# Minibinder swaps against a Magnetovibrio prolyl 4-hydroxylase domain protein

The target is the prolyl 4-hydroxylase alpha subunit Fe(2+) 2OG dioxygenase domain-containing protein from Magnetovibrio sp.

Target sequence: MYDFHKDYLKQFPFLASILPRVDLSSFNIQRYLSGGHFKQEHTERTSIVNSFRVLVWMTYLNDVIDGGCTTFAHQNLKVKPTKGKTLIWPAEWTHSHTGDVLNTGKKYIITGWMHFPHDSNSK

Starting binder: GDVLILNVKIPLADVADALGRFSFDPGGVGDPETQRRRVRAALVRVVERTRNDPTPSKRELRELAREAIEALDR

All structures and binding outcomes here are computed, not measured.

## The strand and the helical face

The first mutant combines V8→F and G27→W. V8 pairs its backbone with target F27 and rests against target F27 and I29, while G27 has no steady contact. The variant behaves as a severely compromised binder in prediction, with no reliable placement. The phenylalanine may crowd the strand pairing, though the tryptophan could also be responsible.

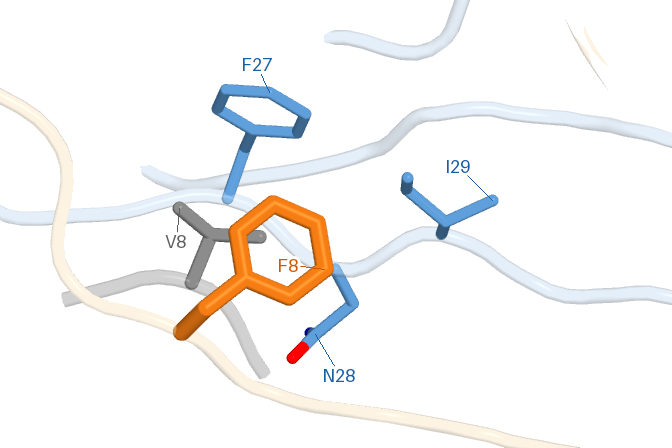
V8→F beside target F27, N28 and I29, with the old side chain gray, the new one orange and target residues blue. Only one of the repeated predictions is pictured each time, with dashes for its possible hydrogen bonds; only those that persist from model to model count as bonds in the text.

Next come V29→H, in a loop touching target K85, and R36→I, on helix 2 against target K83. Predicted binding after these swaps: improved, tentatively. H29 only grazes target D3, and I36 lies against target K83 and G84. Removing a positive charge beside a lysine plausibly helps. This becomes the template, the design that further swaps build on.

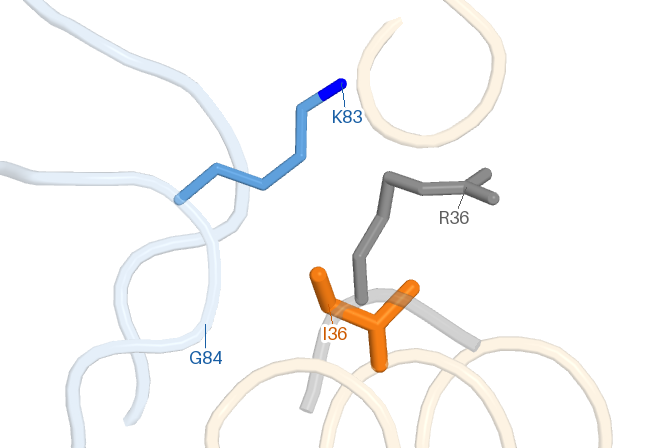
R36→I with target K83 and G84.

E67→L replaces a helix 3 glutamate that salt-bridges target R31 and hydrogen-bonds to target Y108, and R74→I replaces a residue brushing target K83. The flag on this pair is a possible large loss of predicted affinity. No dependable pose emerges, perhaps because leucine can make neither of E67's polar bonds.

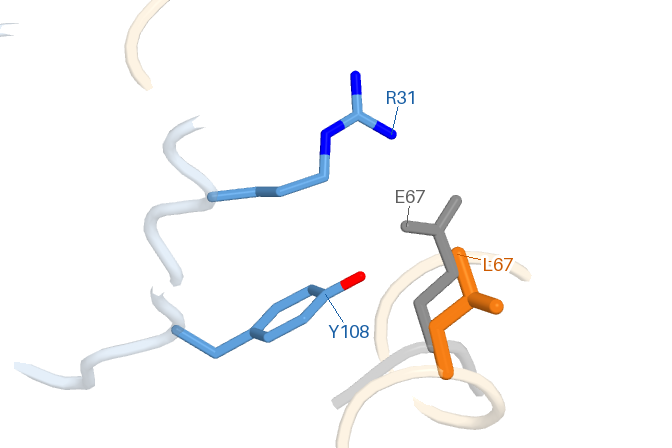
E67→L, overlaid on the earlier pose, with target R31 and Y108.

Now take N7→L, S23→L, A42→L and R74→Q. N7 hydrogen-bonds to target F27 and N28, S23 and R74 skim target Y2 and K83 respectively, and A42 has no steady partner. With these in place, predicted binding rises, giving a new template. L7 meets target S26, L23 covers target L24, W57 and M114, L42 reaches target F27, and Q74 stays peripheral. Extra hydrophobic burial is a likely reason, but no single swap can claim it.

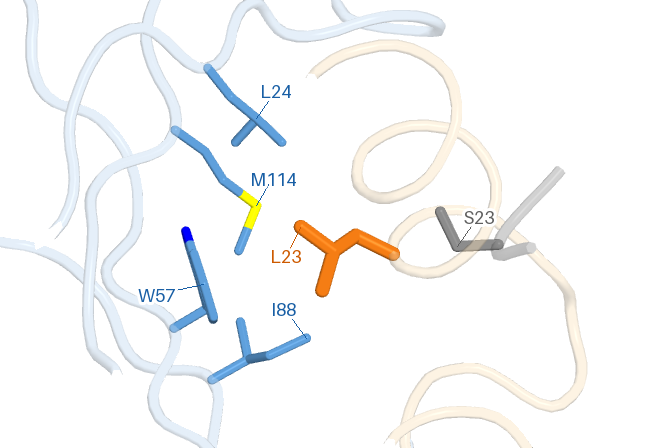
S23→L, old binder overlaid on the new pose, with target L24, W57, I88 and M114.

Another mutant carries I36→L, L43→Y, A68→L and Q74→H. I36 touches target K83 and L43 touches target I29. A68 sits lightly by target I29, L61 and Y108, and Q74 by target K83. The modelled hold on the target loosens sharply, and no trustworthy complex forms. The larger side chains at 43 and 68 may overfill the space near target I29.

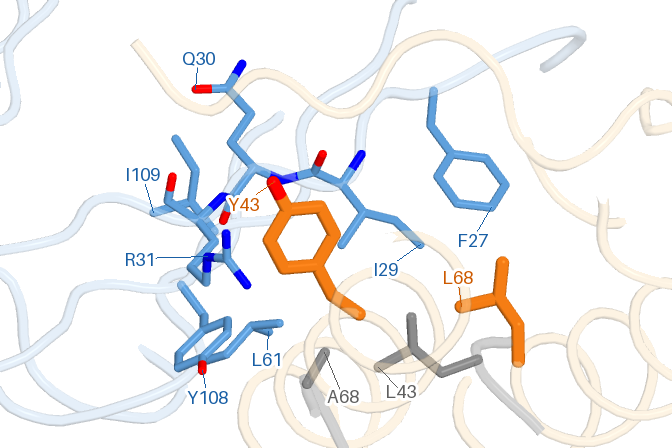
L43→Y and A68→L, overlaid on the earlier pose, with target residues including I29, L61 and Y108.

I5→W changes a strand residue lying on target N28, Q30 and F38, and I36→M changes the neighbor of target K83. Here is the call: predicted binding is down. W5 hydrogen-bonds to target Q30 and Y32 but leaves target N28, while M36 touches target K83 and G84. The contacts don't clearly explain the drop.

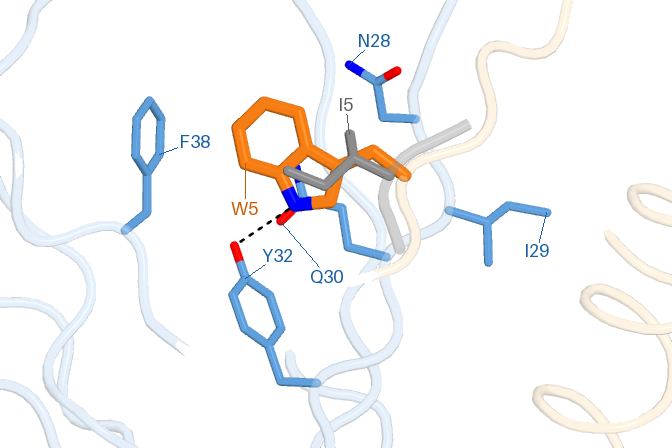
I5→W with target N28, I29, Q30, Y32 and F38.

## Helix 3 and the strand beside it

L64→D and A71→V both alter helix 3. L64 nestles among target I29, R31 and Y108, while A71 touches target Y108 and makes a backbone hydrogen bond to target K83. This variant is predicted to be a badly compromised binder. D64 finds no steady partner, V71 touches target N62 and Y108, and the binder shifts, breaking D2's backbone pairing with target L33. Losing leucine's nonpolar bulk is the likelier cause.

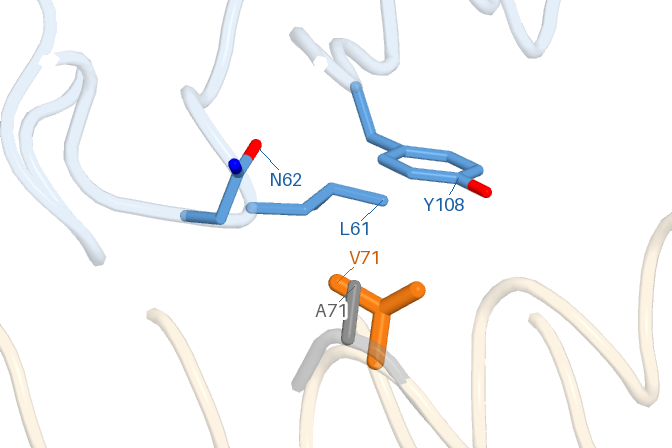
A71→V with target L61, N62 and Y108.

V8→Q and L64→A replace two residues that share target I29. Predicted binding after the pair: greatly reduced, tentatively. Q8 loses its backbone pairing with target F27, A64 loses contact, and the shifted binder again unpairs from target L33. That suggests nonpolar cover around target I29 helps keep the strand seated.

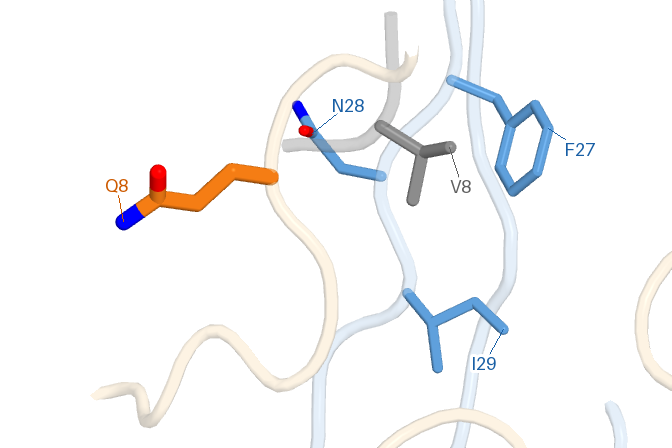
V8→Q with target F27, N28 and I29.

D2→V changes the residue paired with target L33 and touching target G35 and G36, and I36→W changes the one against target K83. The prediction flags a possible steep affinity loss. V2 keeps the backbone bond, but W36 leaves target K83 and only grazes target G84. Tryptophan may be too bulky there, though the lost aspartate could matter too.

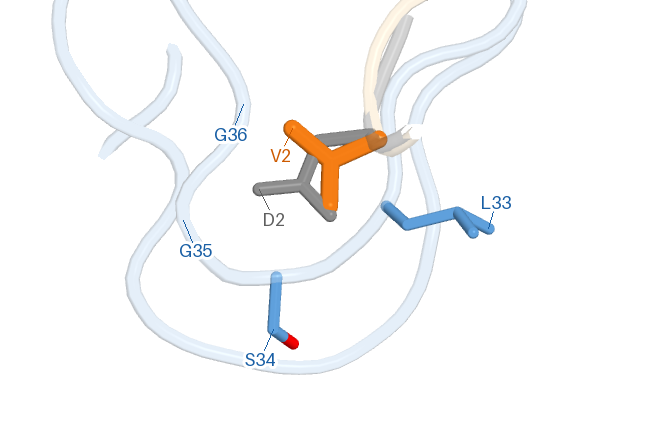
D2→V with target L33, S34, G35 and G36.

Then come L7→W, P11→Y, Q35→Y and Q74→Y. L7 touches target S26, P11 has no steady contact, Q35 skims target G84 and T86, and Q74 skims target K83. With these aromatics in place, predicted binding falls a long way. W7 reaches target F27, N28 and W113, and Y35 hydrogen-bonds to target T59, while Y11 and Y74 add little. The pose moves, so the rings may gain their contacts at the expense of overall fit.

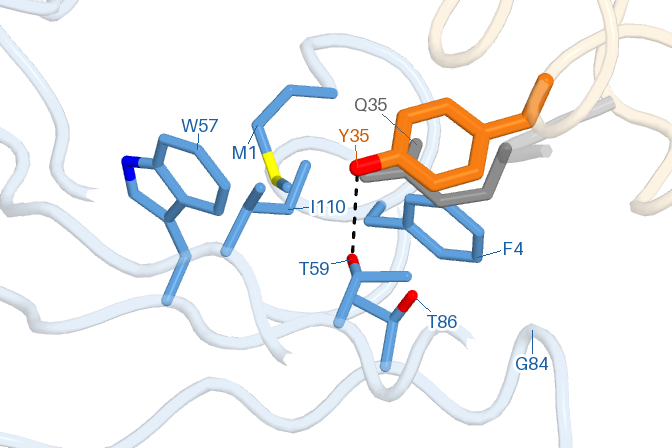
Q35→Y with target residues including W57, T59, G84 and T86.

## Helix 1 and the strand pairing

L19→G and L23→P remove two helix 1 leucines lying on target L24 and W57, with L23 also on target M114. The predicted hold is about unchanged, so the template stays. The binder shifts, and neither new residue makes steady contact. The contacts don't explain this tolerance of two helix-breaking residues, but it cautions against crediting L23 for the earlier gain.

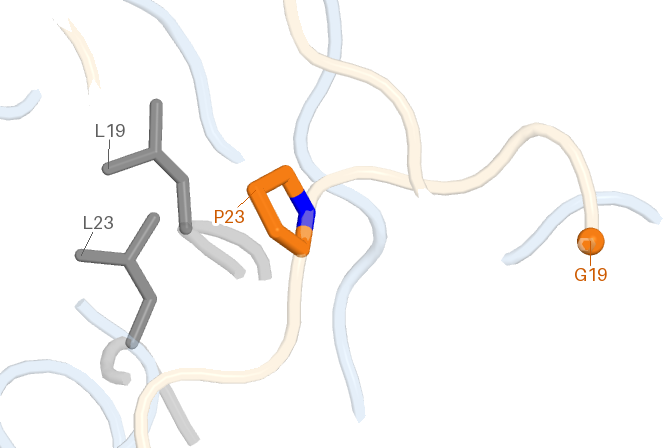
L19→G and L23→P, old binder overlaid on the new pose, with no target residue close enough to draw.

L6→N alters a strand residue whose backbone pairs with target I29, and E67→R alters the partner of target R31 and Y108. The call here is that predicted binding is far down. The pose shifts and N6 loses the pairing. R67 still touches target Y108 but forms neither polar bond. Repulsion from target R31 and asparagine's weak strand preference could both contribute.

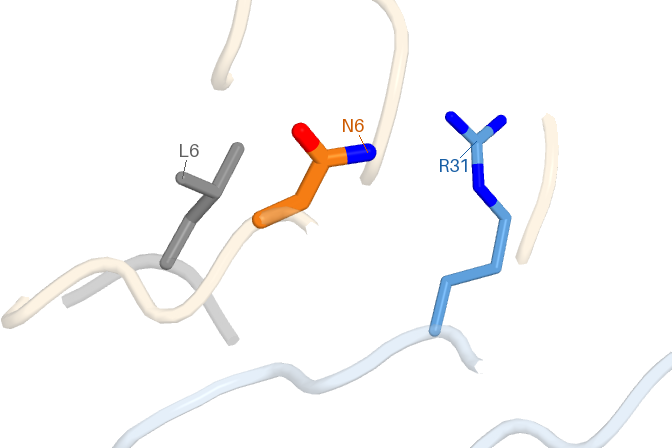
L6→N, old binder overlaid on the new pose, with target R31.

Consider V3→Q, V8→F, L23→Y and I36→Q together. V3 touches target Y32 and G36, V8 target F27 and I29, L23 the patch around target W57, and I36 target K83. The variant models as a heavily compromised binder. In a shifted pose, Q3 hydrogen-bonds to target Y32, Y23 moves to target R21, and Q36 touches target K83 and G84. F8 keeps its backbone pairing but loses target I29, again hinting that a ring fits poorly there.

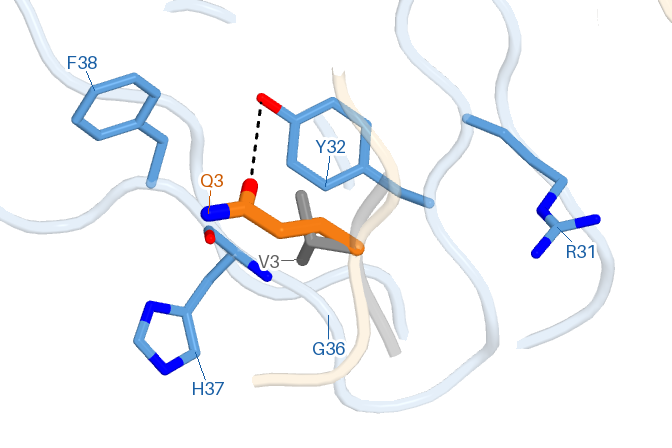
V3→Q with target R31, Y32, G36, H37 and F38.

L12→G changes a loop residue with no steady contact, and F22→L changes a helix 1 residue that by now only brushes target T86. Predicted binding afterwards: improved, tentatively, and both swaps enter the template. G12 still has no partner, while L22 lightly meets target W57, T59, T86 and I110. Leucine may settle better than the ring, or glycine may relax the loop, but such faint contacts leave the reason open.

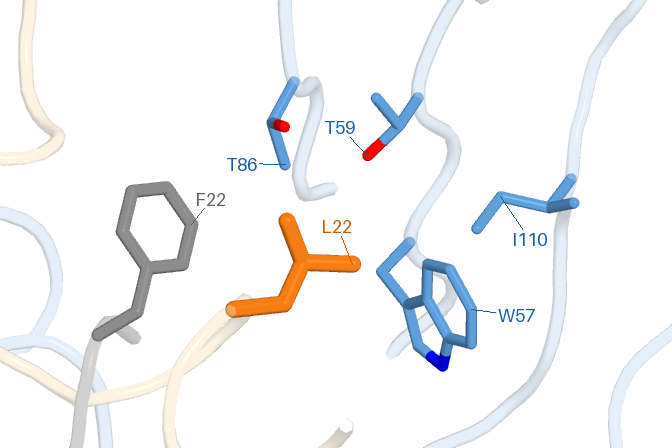
F22→L, old binder overlaid on the new pose, with target W57, T59, T86 and I110.

## The edges of the interface

The next mutant has L23→M, H29→Y, I36→E and L72→D. L23 covers target L24, W57 and M114, H29 touches target D7, and I36 and L72 both meet target K83, with L72 also on target L61. The flag is a possible major loss of predicted affinity. No credible pose results. Acids near a lysine look attractive, but they may not replace the nonpolar contact with its long side chain and with target L61.

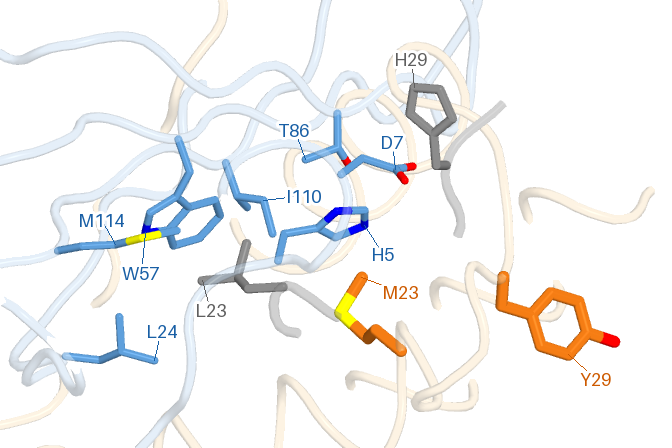
L23→M and H29→Y, overlaid on the earlier pose, with target residues including D7, L24, W57 and M114.

D2→E lengthens the residue paired with target L33, and L23→H replaces the leucine on target L24, W57 and M114. With both in place, predicted binding falls. E2 keeps the pairing and gains a salt bridge to target R31, but H23 has no steady contact. The binder shifts, pulling L7 off target S26 and L19 off target F27, which may outweigh the new bridge.

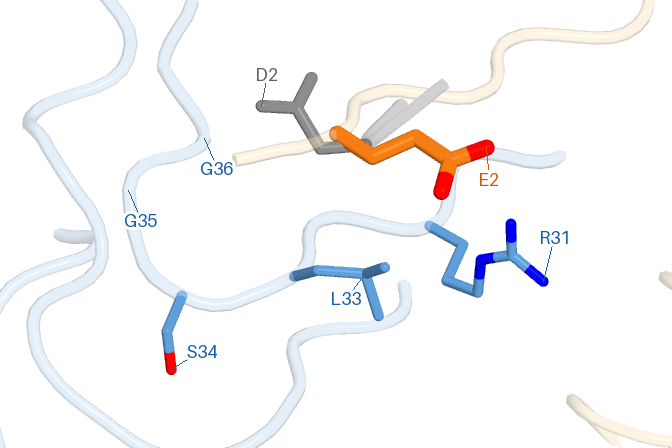
D2→E with target R31, L33, S34, G35 and G36.

L6→K, L19→A, L64→A and L72→Y replace four leucines. L6 pairs with target I29, L19 covers target L24, F27 and W57, L64 meets target I29, R31 and Y108, and L72 touches target L61 and K83. The computed hold loosens greatly. K6 and Y72 keep their backbone bonds, but Y72 leaves target L61 and both alanines make only glancing contact. Since an earlier mutant tolerated losing L19, position 64 is the stronger suspect.

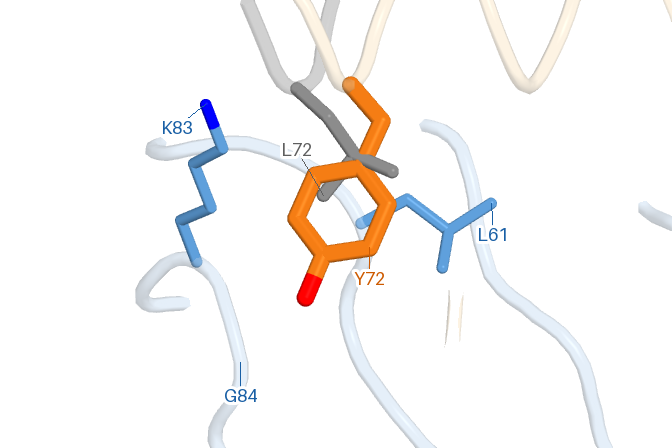
L72→Y with target L61, K83 and G84.

## What this target wants from a binder

The best design carries N7→L, L12→G, F22→L, S23→L, V29→H, R36→I, A42→L and R74→Q. It is predicted to bind far better than the start, with a confidently modelled interface.

Final binder: GDVLILLVKIPGADVADALGRLLFDPGGHGDPETQIRRVRALLVRVVERTRNDPTPSKRELRELAREAIEALDQ

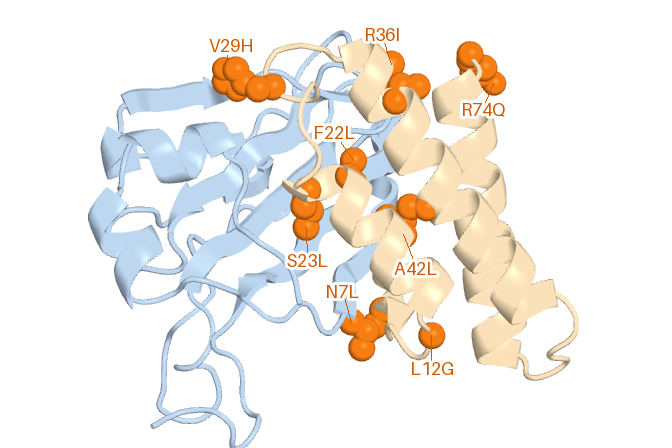
The final complex, target pale blue and binder pale orange, with side chains changed from the start as orange spheres.

The predictions favor a strand whose backbone pairs binder positions 2, 4, 6 and 8 with target L33, R31, I29 and F27, with compact, branched side chains at 3, 5 and 8. On helix 3, they favor leucine at 64 against target I29 and Y108, glutamate at 67 for target R31 and Y108, and leucine at 72 by target L61.

On helix 2, the favored pattern is isoleucine at 36 against target K83, valine at 39 on target T59, L61 and I110, and leucine at 42 on target F27. Binder L19, L23 and F24 cover the hydrophobic patch around target L24, though the two leucines appear less essential.

Because every mutant combines swaps, these assignments remain inferences. The predictions argue against shrinking or charging position 64, removing the acid at 67, and forcing large aromatics into the strand or helix 2. A new hydrogen bond or salt bridge is a poor trade if the surrounding fit suffers.